# Side-chain swaps in a minibinder against ClpS

The target was an adaptor protein ClpS core domain-containing protein from Coscinodiscophyceae, possibly a single domain of it.

Target sequence: MTLSAGPAVLDKPATKKEEKVDKEAKKESAGAKSKGWAVRLYNDPMNKREFVARCLTEVCGLNDGSAYQVMMAAHQFGRSVIGNYHLEMAELYRDQLTEHGLVVDMVPLDDE

Starting binder sequence: MMTAAEEAEYKEIQKDLAFVEGLIAHFAGELRASNDPDEREQIREFLKAIEEDRADLQRELEELEQ

Backbone model:
Amino acid sequence: MTLSAGPAVLDKPATKKEEKVDKEAKKESAGAKSKGWAVRLYNDPMNKREFVARCLTEVCGLNDGSAYQVMMAAHQFGRSVIGNYHLEMAELYRDQLTEHGLVVDMVPLDDE
Amino acid sequence: MMTAAEEAEYKEIQKDLAFVEGLIAHFAGELRASNDPDEREQIREFLKAIEEDRADLQRELEELEQ
């Protein structure tokens, strides 16, 4: 039984413990039981500030002001959180931002 | 007057300038709407940094056209 799904029709987990066999393939095992993953941006002085913020809007869909604030927080404090996402989206955004030359990682948000 | 490589760089600078102009408009609006002195000061610092970035982009554009 998979733990990832909320049943659309009823809100009853089949069992409290029988769990979830259909949890998503391999990459879900790292974050399958968590509330998601934080994708984080690190300061990188080689990138222009406006380019970094523009990447955040284009890849992650942040509005322009929010993207600028996330970028400035990384600039000022070394690291900031772009957002919290389920595993598949976090991996996608991490990969796409990295392809644009940004320094990013992702970490699990604890606890279910 | 521009080569193909220079045209690509020009287009990237223009994307960044357009983004910066949108940021200036966004934060100027936020400043007009804010009554919190600390928030207003933070917005002014953002605008100062954004204006500096705009000036740098404009200089890059001028150098490209020379």

Nothing was measured in a laboratory: every structure and outcome here came from computer prediction.

Round 1. E12Q + D16A + E60K was predicted to be damaging relative to the starting binder, which remained the working design. Binder E12 and D16, on helix 1, had formed salt bridges with target R54, and E60, on helix 2, had paired with target K48. The replacements lost all these pairings. A new bridge from binder E52 to target R49 apparently could not make up for removing acids that faced basic residues.

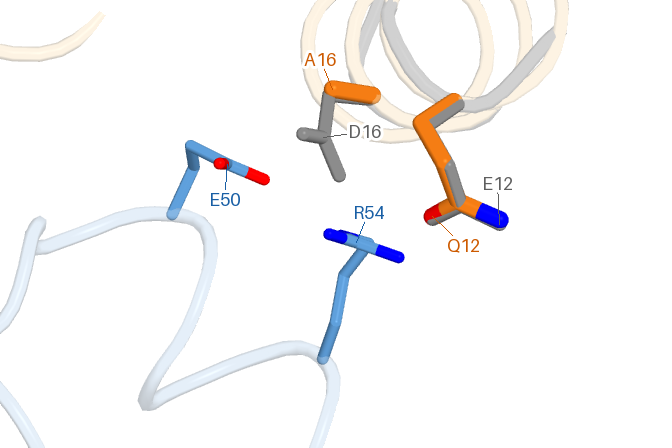
D16A and E12Q near target E50 and R54, with the old binder laid onto the new pose, old side chains in gray, new ones in orange and target residues in blue. These views use one predicted model apiece and draw its polar contacts as dashes; a bond that most other predictions lack is treated as absent in the text.

Round 2. E12H + L23N + D53Y was predicted to be severely damaging and was dropped. The variant could not be placed reliably on the target, so only the old contacts offered clues. Binder L23, on helix 1, had rested against target D64 and Y68, a role for which polar asparagine may be poorly suited. The other swaps removed the acids that had paired with target R54 and R49.

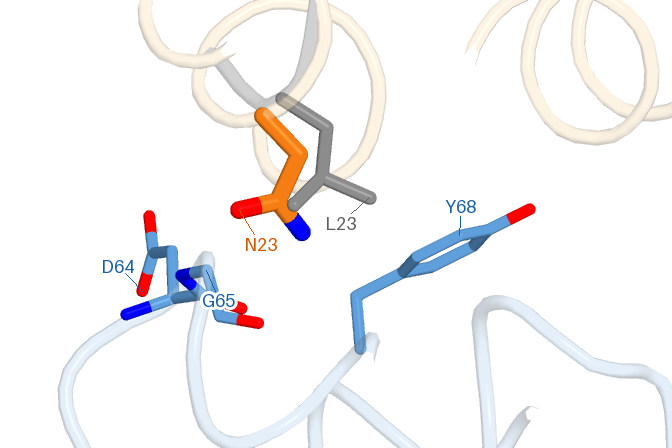
L23N beside target D64, G65 and Y68, with the variant laid onto the earlier pose.

Round 3. The prediction for D16Y + F19H + I50L was also severely damaging, with no dependable binding arrangement, and the working design stood. Binder F19 had reached from helix 1 across target A53, R54, T57 and D64, and histidine offered a smaller, more polar ring. Meanwhile, D16Y removed a partner of target R54, and I50L reshaped a helix 2 side chain lying against target Y68.

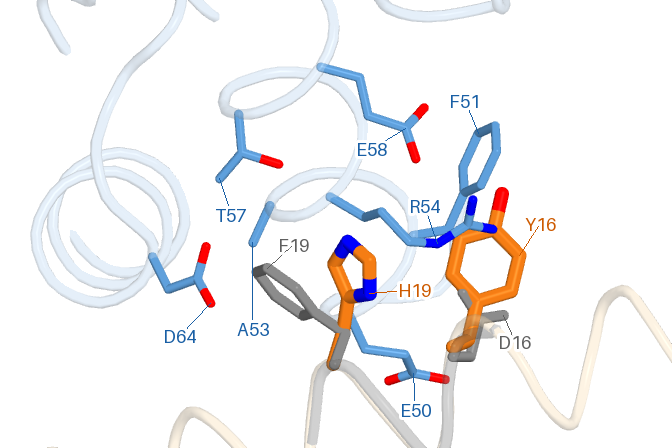
D16Y and F19H near target E50, A53, R54, T57 and D64, overlaid on the earlier pose.

Round 4. L23A + D53P, predicted to be highly damaging, was discarded. No trustworthy complex emerged. Alanine was probably too short to cover target D64 and Y68 as binder L23 had done. Proline removed the salt bridge from binder D53 to target R49 and, lacking a backbone amide hydrogen, may also have distorted helix 2.

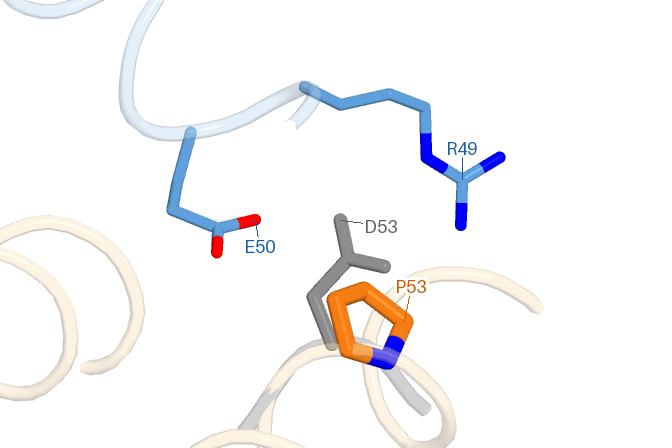
D53P beside target R49 and E50, overlaid on the earlier pose.

Round 5. H26R + I50R was predicted to be very damaging and was not kept. Binder H26, on helix 1, had lain against target G65, and binder I50 against target Y68. The variant's position was uncertain, but a long, charged arginine at binder position 50 would plausibly fit badly into nonpolar packing and sit unfavorably near target R49.

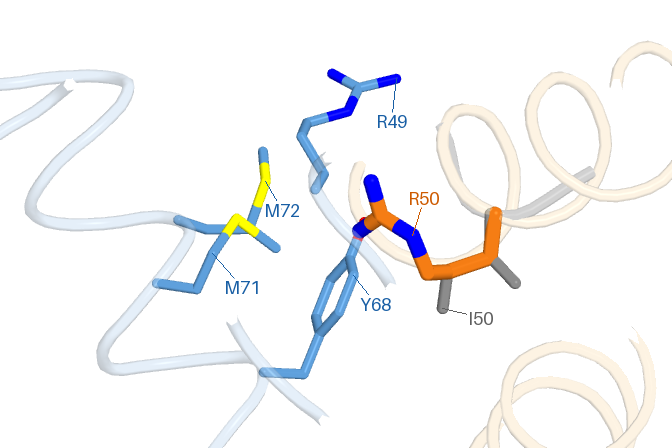
I50R among target R49, Y68, M71 and M72, overlaid on the earlier pose.

Round 6. For E12N + F27H, the predicted effect was strongly damaging, leaving the working design unchanged and the variant without a reliable placement. Binder F27, on helix 1, had covered target G65 and Y68. Glycine leaves room for a broad ring to approach a helix closely, and histidine may have been too polar to serve. E12N also removed a charge facing target R54.

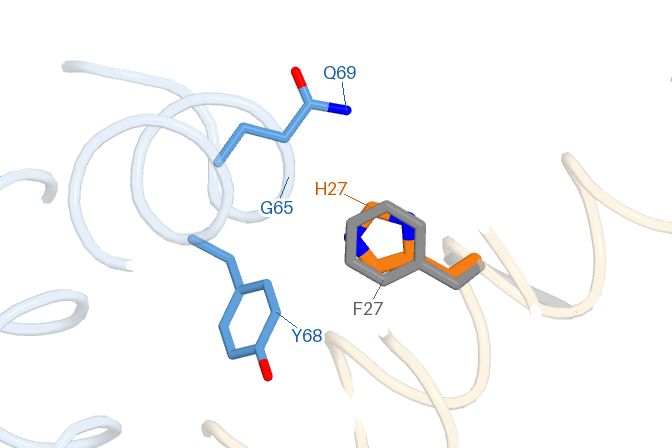
F27H near target G65, Y68 and Q69, overlaid on the earlier pose.

Round 7. F27L + F46P was predicted to be severely damaging and was set aside. Binder F46, on helix 2, had packed against target Y68, Q69 and M72, so the swaps removed aromatic rings from both helices around target Y68. Lost packing or a proline-bent helix could explain the result, though the modelled complex was too uncertain to distinguish them.

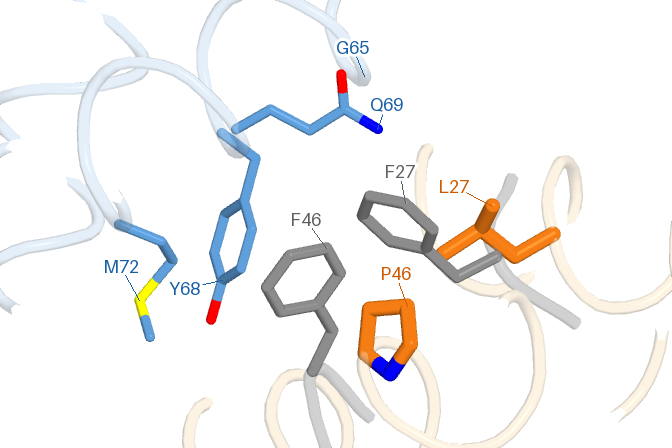
F46P and F27L with target G65, Y68, Q69 and M72.

Round 8. F19K + L23S + I50V was rejected after a prediction that it was highly damaging. Again the binder found no convincing position. Lysine put a positive charge where binder F19 had met target R54, while serine and valine shortened side chains that had touched target Y68. Together they probably stripped away too much nonpolar surface.

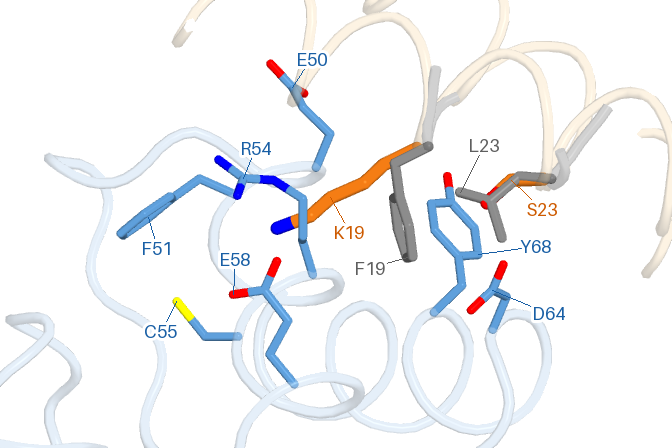
F19K and L23S near target E50, R54, D64 and Y68, overlaid on the earlier pose.

Round 9. F19H + F27T was predicted to be very damaging and went no further. Both phenylalanines on the binding face of helix 1 became smaller and more polar, and no reliable complex was obtained. The likely cost was reduced coverage of the target, around A53 and R54 for binder position 19 and around G65 and Y68 for position 27.

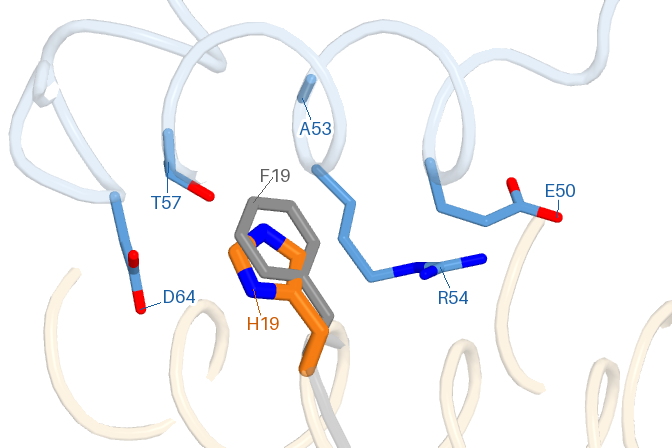
F19H with target E50, A53, R54, T57 and D64, overlaid on the earlier pose.

Round 10. K15R + L23R + L57M was predicted to be damaging, though less drastically, and was not adopted. Binder R23 kept contact with target Y68 and formed salt bridges with target E50 and D64. However, binder R15 lost the contact K15 had made with target R54, and the bridge from binder E12 to that arginine vanished. Binder positions 16 and 57 also stopped packing against target E50. The new charge pairs seemed insufficient to offset these losses.

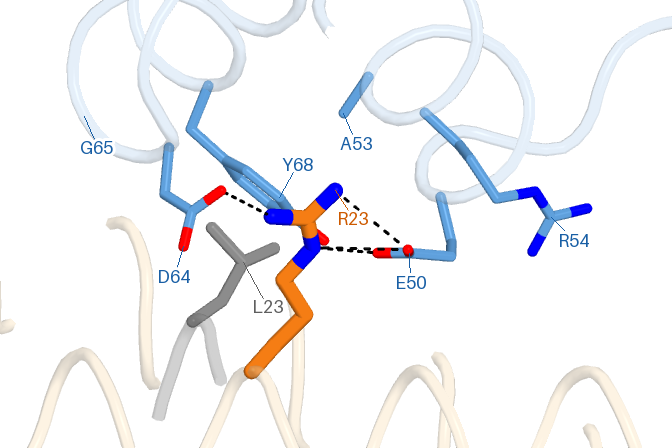
L23R among target E50, R54, D64 and Y68.

Round 11. The predicted effect of F19T + F27W was severely damaging, so the working design was retained. Threonine was unlikely to span the stretch from target A53 to D64 that binder F19 had covered, and tryptophan may have been too bulky against target G65 and Y68. Without a credible complex, neither explanation could be checked.

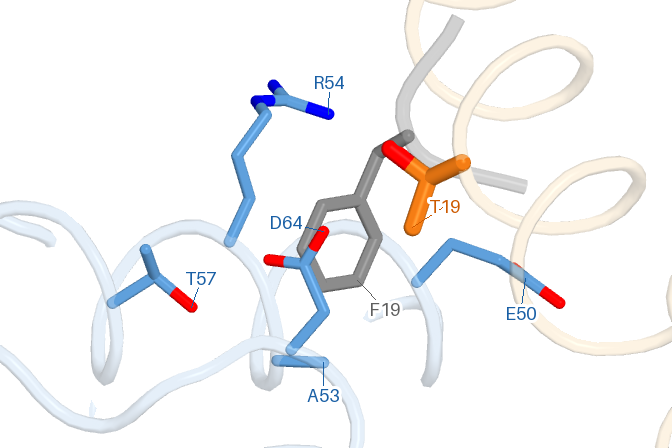
F19T with target E50, A53, R54, T57 and D64.

Round 12. D16N + E60D was predicted to be tolerated, performing about as well as the working design without replacing it. Binder N16 exchanged a salt bridge with target R54 for a hydrogen bond and removed a negative charge close to target E50, effects that may have balanced. The shorter binder D60 still paired with target K48. Target R49 also gained a salt bridge from binder E52 and packing from binder D53.

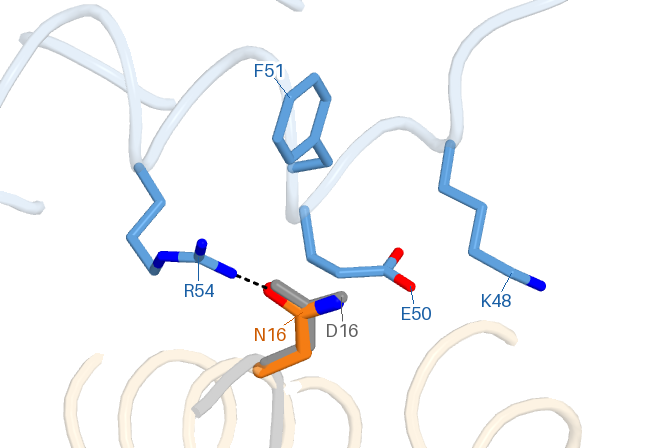
D16N near target K48, E50, F51 and R54.

Round 13. F19I + L23I was predicted to be highly damaging and was abandoned. Both binder positions stayed hydrophobic, yet the variant had no dependable placement. Isoleucine branches close to the backbone, so it may have been unable to follow the surface from target R54 to Y68 as phenylalanine and leucine had. Shape appeared to matter along with hydrophobicity.

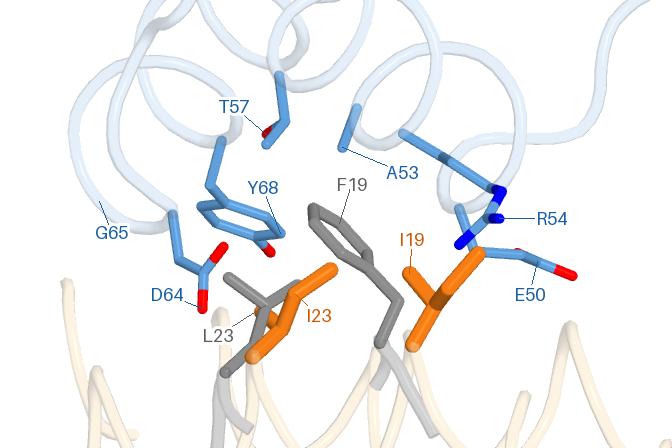
F19I and L23I with target A53, R54, T57, D64 and Y68.

Round 14. E52D + D53N proved strongly damaging in the prediction and was not carried forward. On helix 2, binder D53 had formed a salt bridge with target R49, which binder E52 had only grazed. N53 instead hydrogen-bonded to target E50, and D52 made no lasting contact. Although the repulsion between binder D53 and target E50 was gone, losing the pairing with target R49 seemed to matter more.

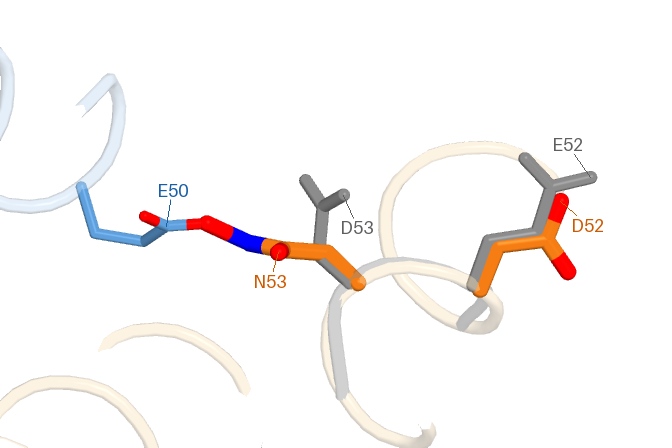
D53N and E52D with target E50, the old binder laid onto the new pose.

Round 15. E9Q + F46Y was predicted to be advantageous and became the working design. Binder Y46 packed against the same target residues as phenylalanine had, Y68, Q69 and M72, while position 9 on helix 1 had no persistent target contact before or after. A hydroxyl on the ring might suit the partly polar surroundings of target Q69, but the contacts did not explain the gain or show which swap produced it.

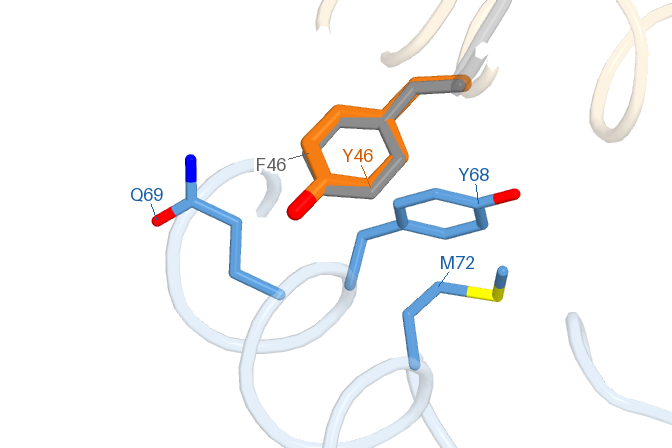
F46Y against target Y68, Q69 and M72.

Round 16. Added to that design, G22R + E45Q + A49I was predicted to be advantageous, and all three swaps were carried forward. Binder G22, on helix 1, had made no stable contact, whereas R22 packed against target D64 and formed a salt bridge with it. On helix 2, binder I49 packed against target R49, which alanine had only brushed, and Q45 stayed clear of the target. Binder F19 also picked up contact with target E50. Extending the interface while preserving its center probably helped, as might replacing a helical glycine, but no swap was tested alone.

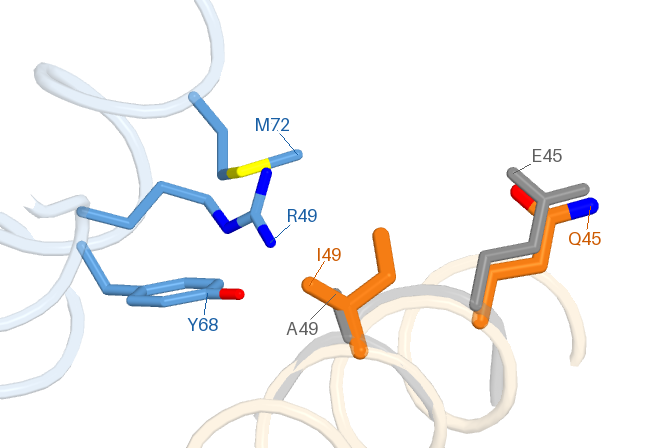
A49I and E45Q near target R49, Y68 and M72.

Round 17. F19L + L57A was predicted to be tolerated, with no clear change, so the working design from round 16 stayed. Binder L19 kept contact with target E50, R54 and D64 but lost target A53 and T57. On helix 2, binder A57 no longer reached target E50. New contacts may have compensated: binder D16 paired with target K48, and binder D53 packed against target E50. In this background, position 19 did not need an aromatic ring.

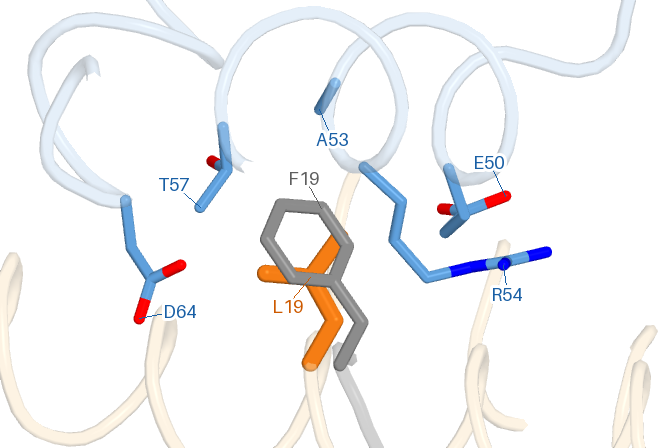
F19L with target E50, A53, R54, T57 and D64.

Round 18. E12Q + Y46Q was predicted to be severely damaging and was dropped. Binder Q12 packed against target F51 in place of the salt bridge to target R54. Binder Q46 touched target Y68 but no longer Q69 or M72, suggesting that a flexible amide could not replace the broad ring. Binder H26 and I49 also lost their respective contacts with target G65 and R49.

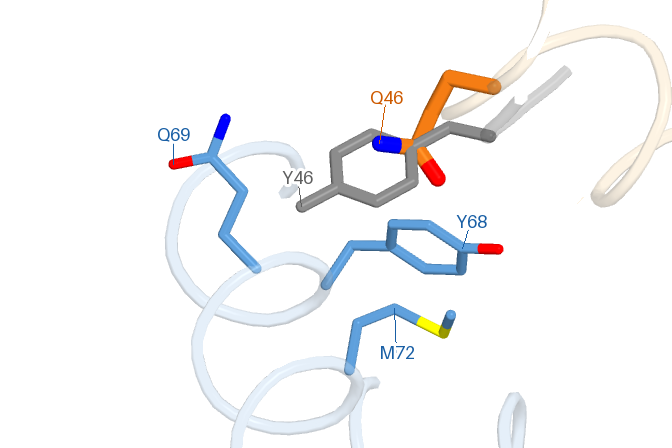
Y46Q beside target Y68, Q69 and M72.

Round 19. K15I + D53P + E60D was predicted to be highly damaging and was not kept. Binder I15 still packed against target R54, but P53 lost the salt bridge to target R49, and D60 only skimmed target K48. Binder I49 lost target R49, while binder F19 and L57 lost target E50. Because E60D had been tolerated alongside D16N, disruption of helix 2 by proline was a plausible cause, though it was not isolated.

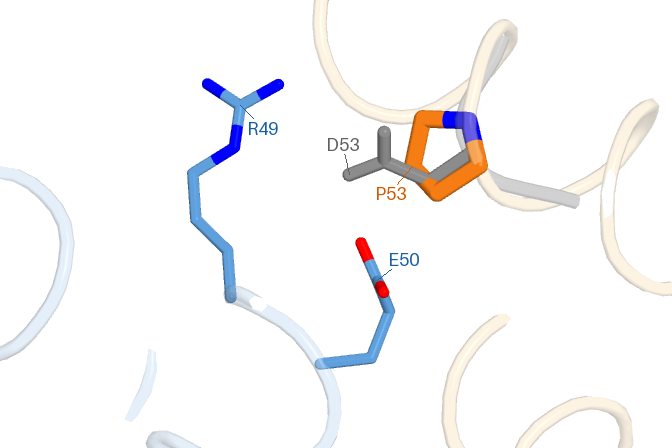
D53P near target R49 and E50.

The best design was the one from round 16, carrying E9Q + G22R + E45Q + F46Y + A49I. It was predicted to be far better than the starting binder, and its interface was modelled with confidence.

Final binder sequence: MMTAAEEAQYKEIQKDLAFVERLIAHFAGELRASNDPDEREQIRQYLKIIEEDRADLQRELEELEQ

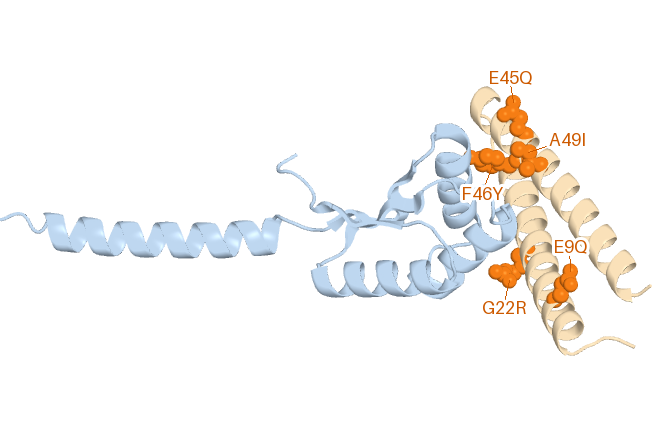
The whole final complex, with the target in pale blue, the binder in pale orange and side chains that differ from the start as orange spheres.

For this target, the predictions favored well-fitted nonpolar packing bordered by complementary charges, although every round combined swaps and single-position preferences remained inferences. Binder L23, F27, I50 and an aromatic residue at position 46 surrounded target Y68, with Y46 also covering target Q69 and M72. Binder position 19 suited phenylalanine, or leucine in the one combination tried, against target R54 and D64.

Around that center, the favored design placed acids opposite the target's basic residues: binder E12 and D16 at target R54, binder D53 at target R49, and binder E60 at target K48. Asparagine at binder position 16 and aspartate at 60 were tolerated together. Binder R22 against target D64 and binder I49 against target R49 came with a predicted gain.

The predictions disfavored combinations that put proline in helix 2, removed the acid at binder position 12 or 53, or brought small, polar or charged side chains into the nonpolar center. Even isoleucine at both binder positions 19 and 23 fared poorly. They favored keeping the shape of the central packing and adding contacts at its edges.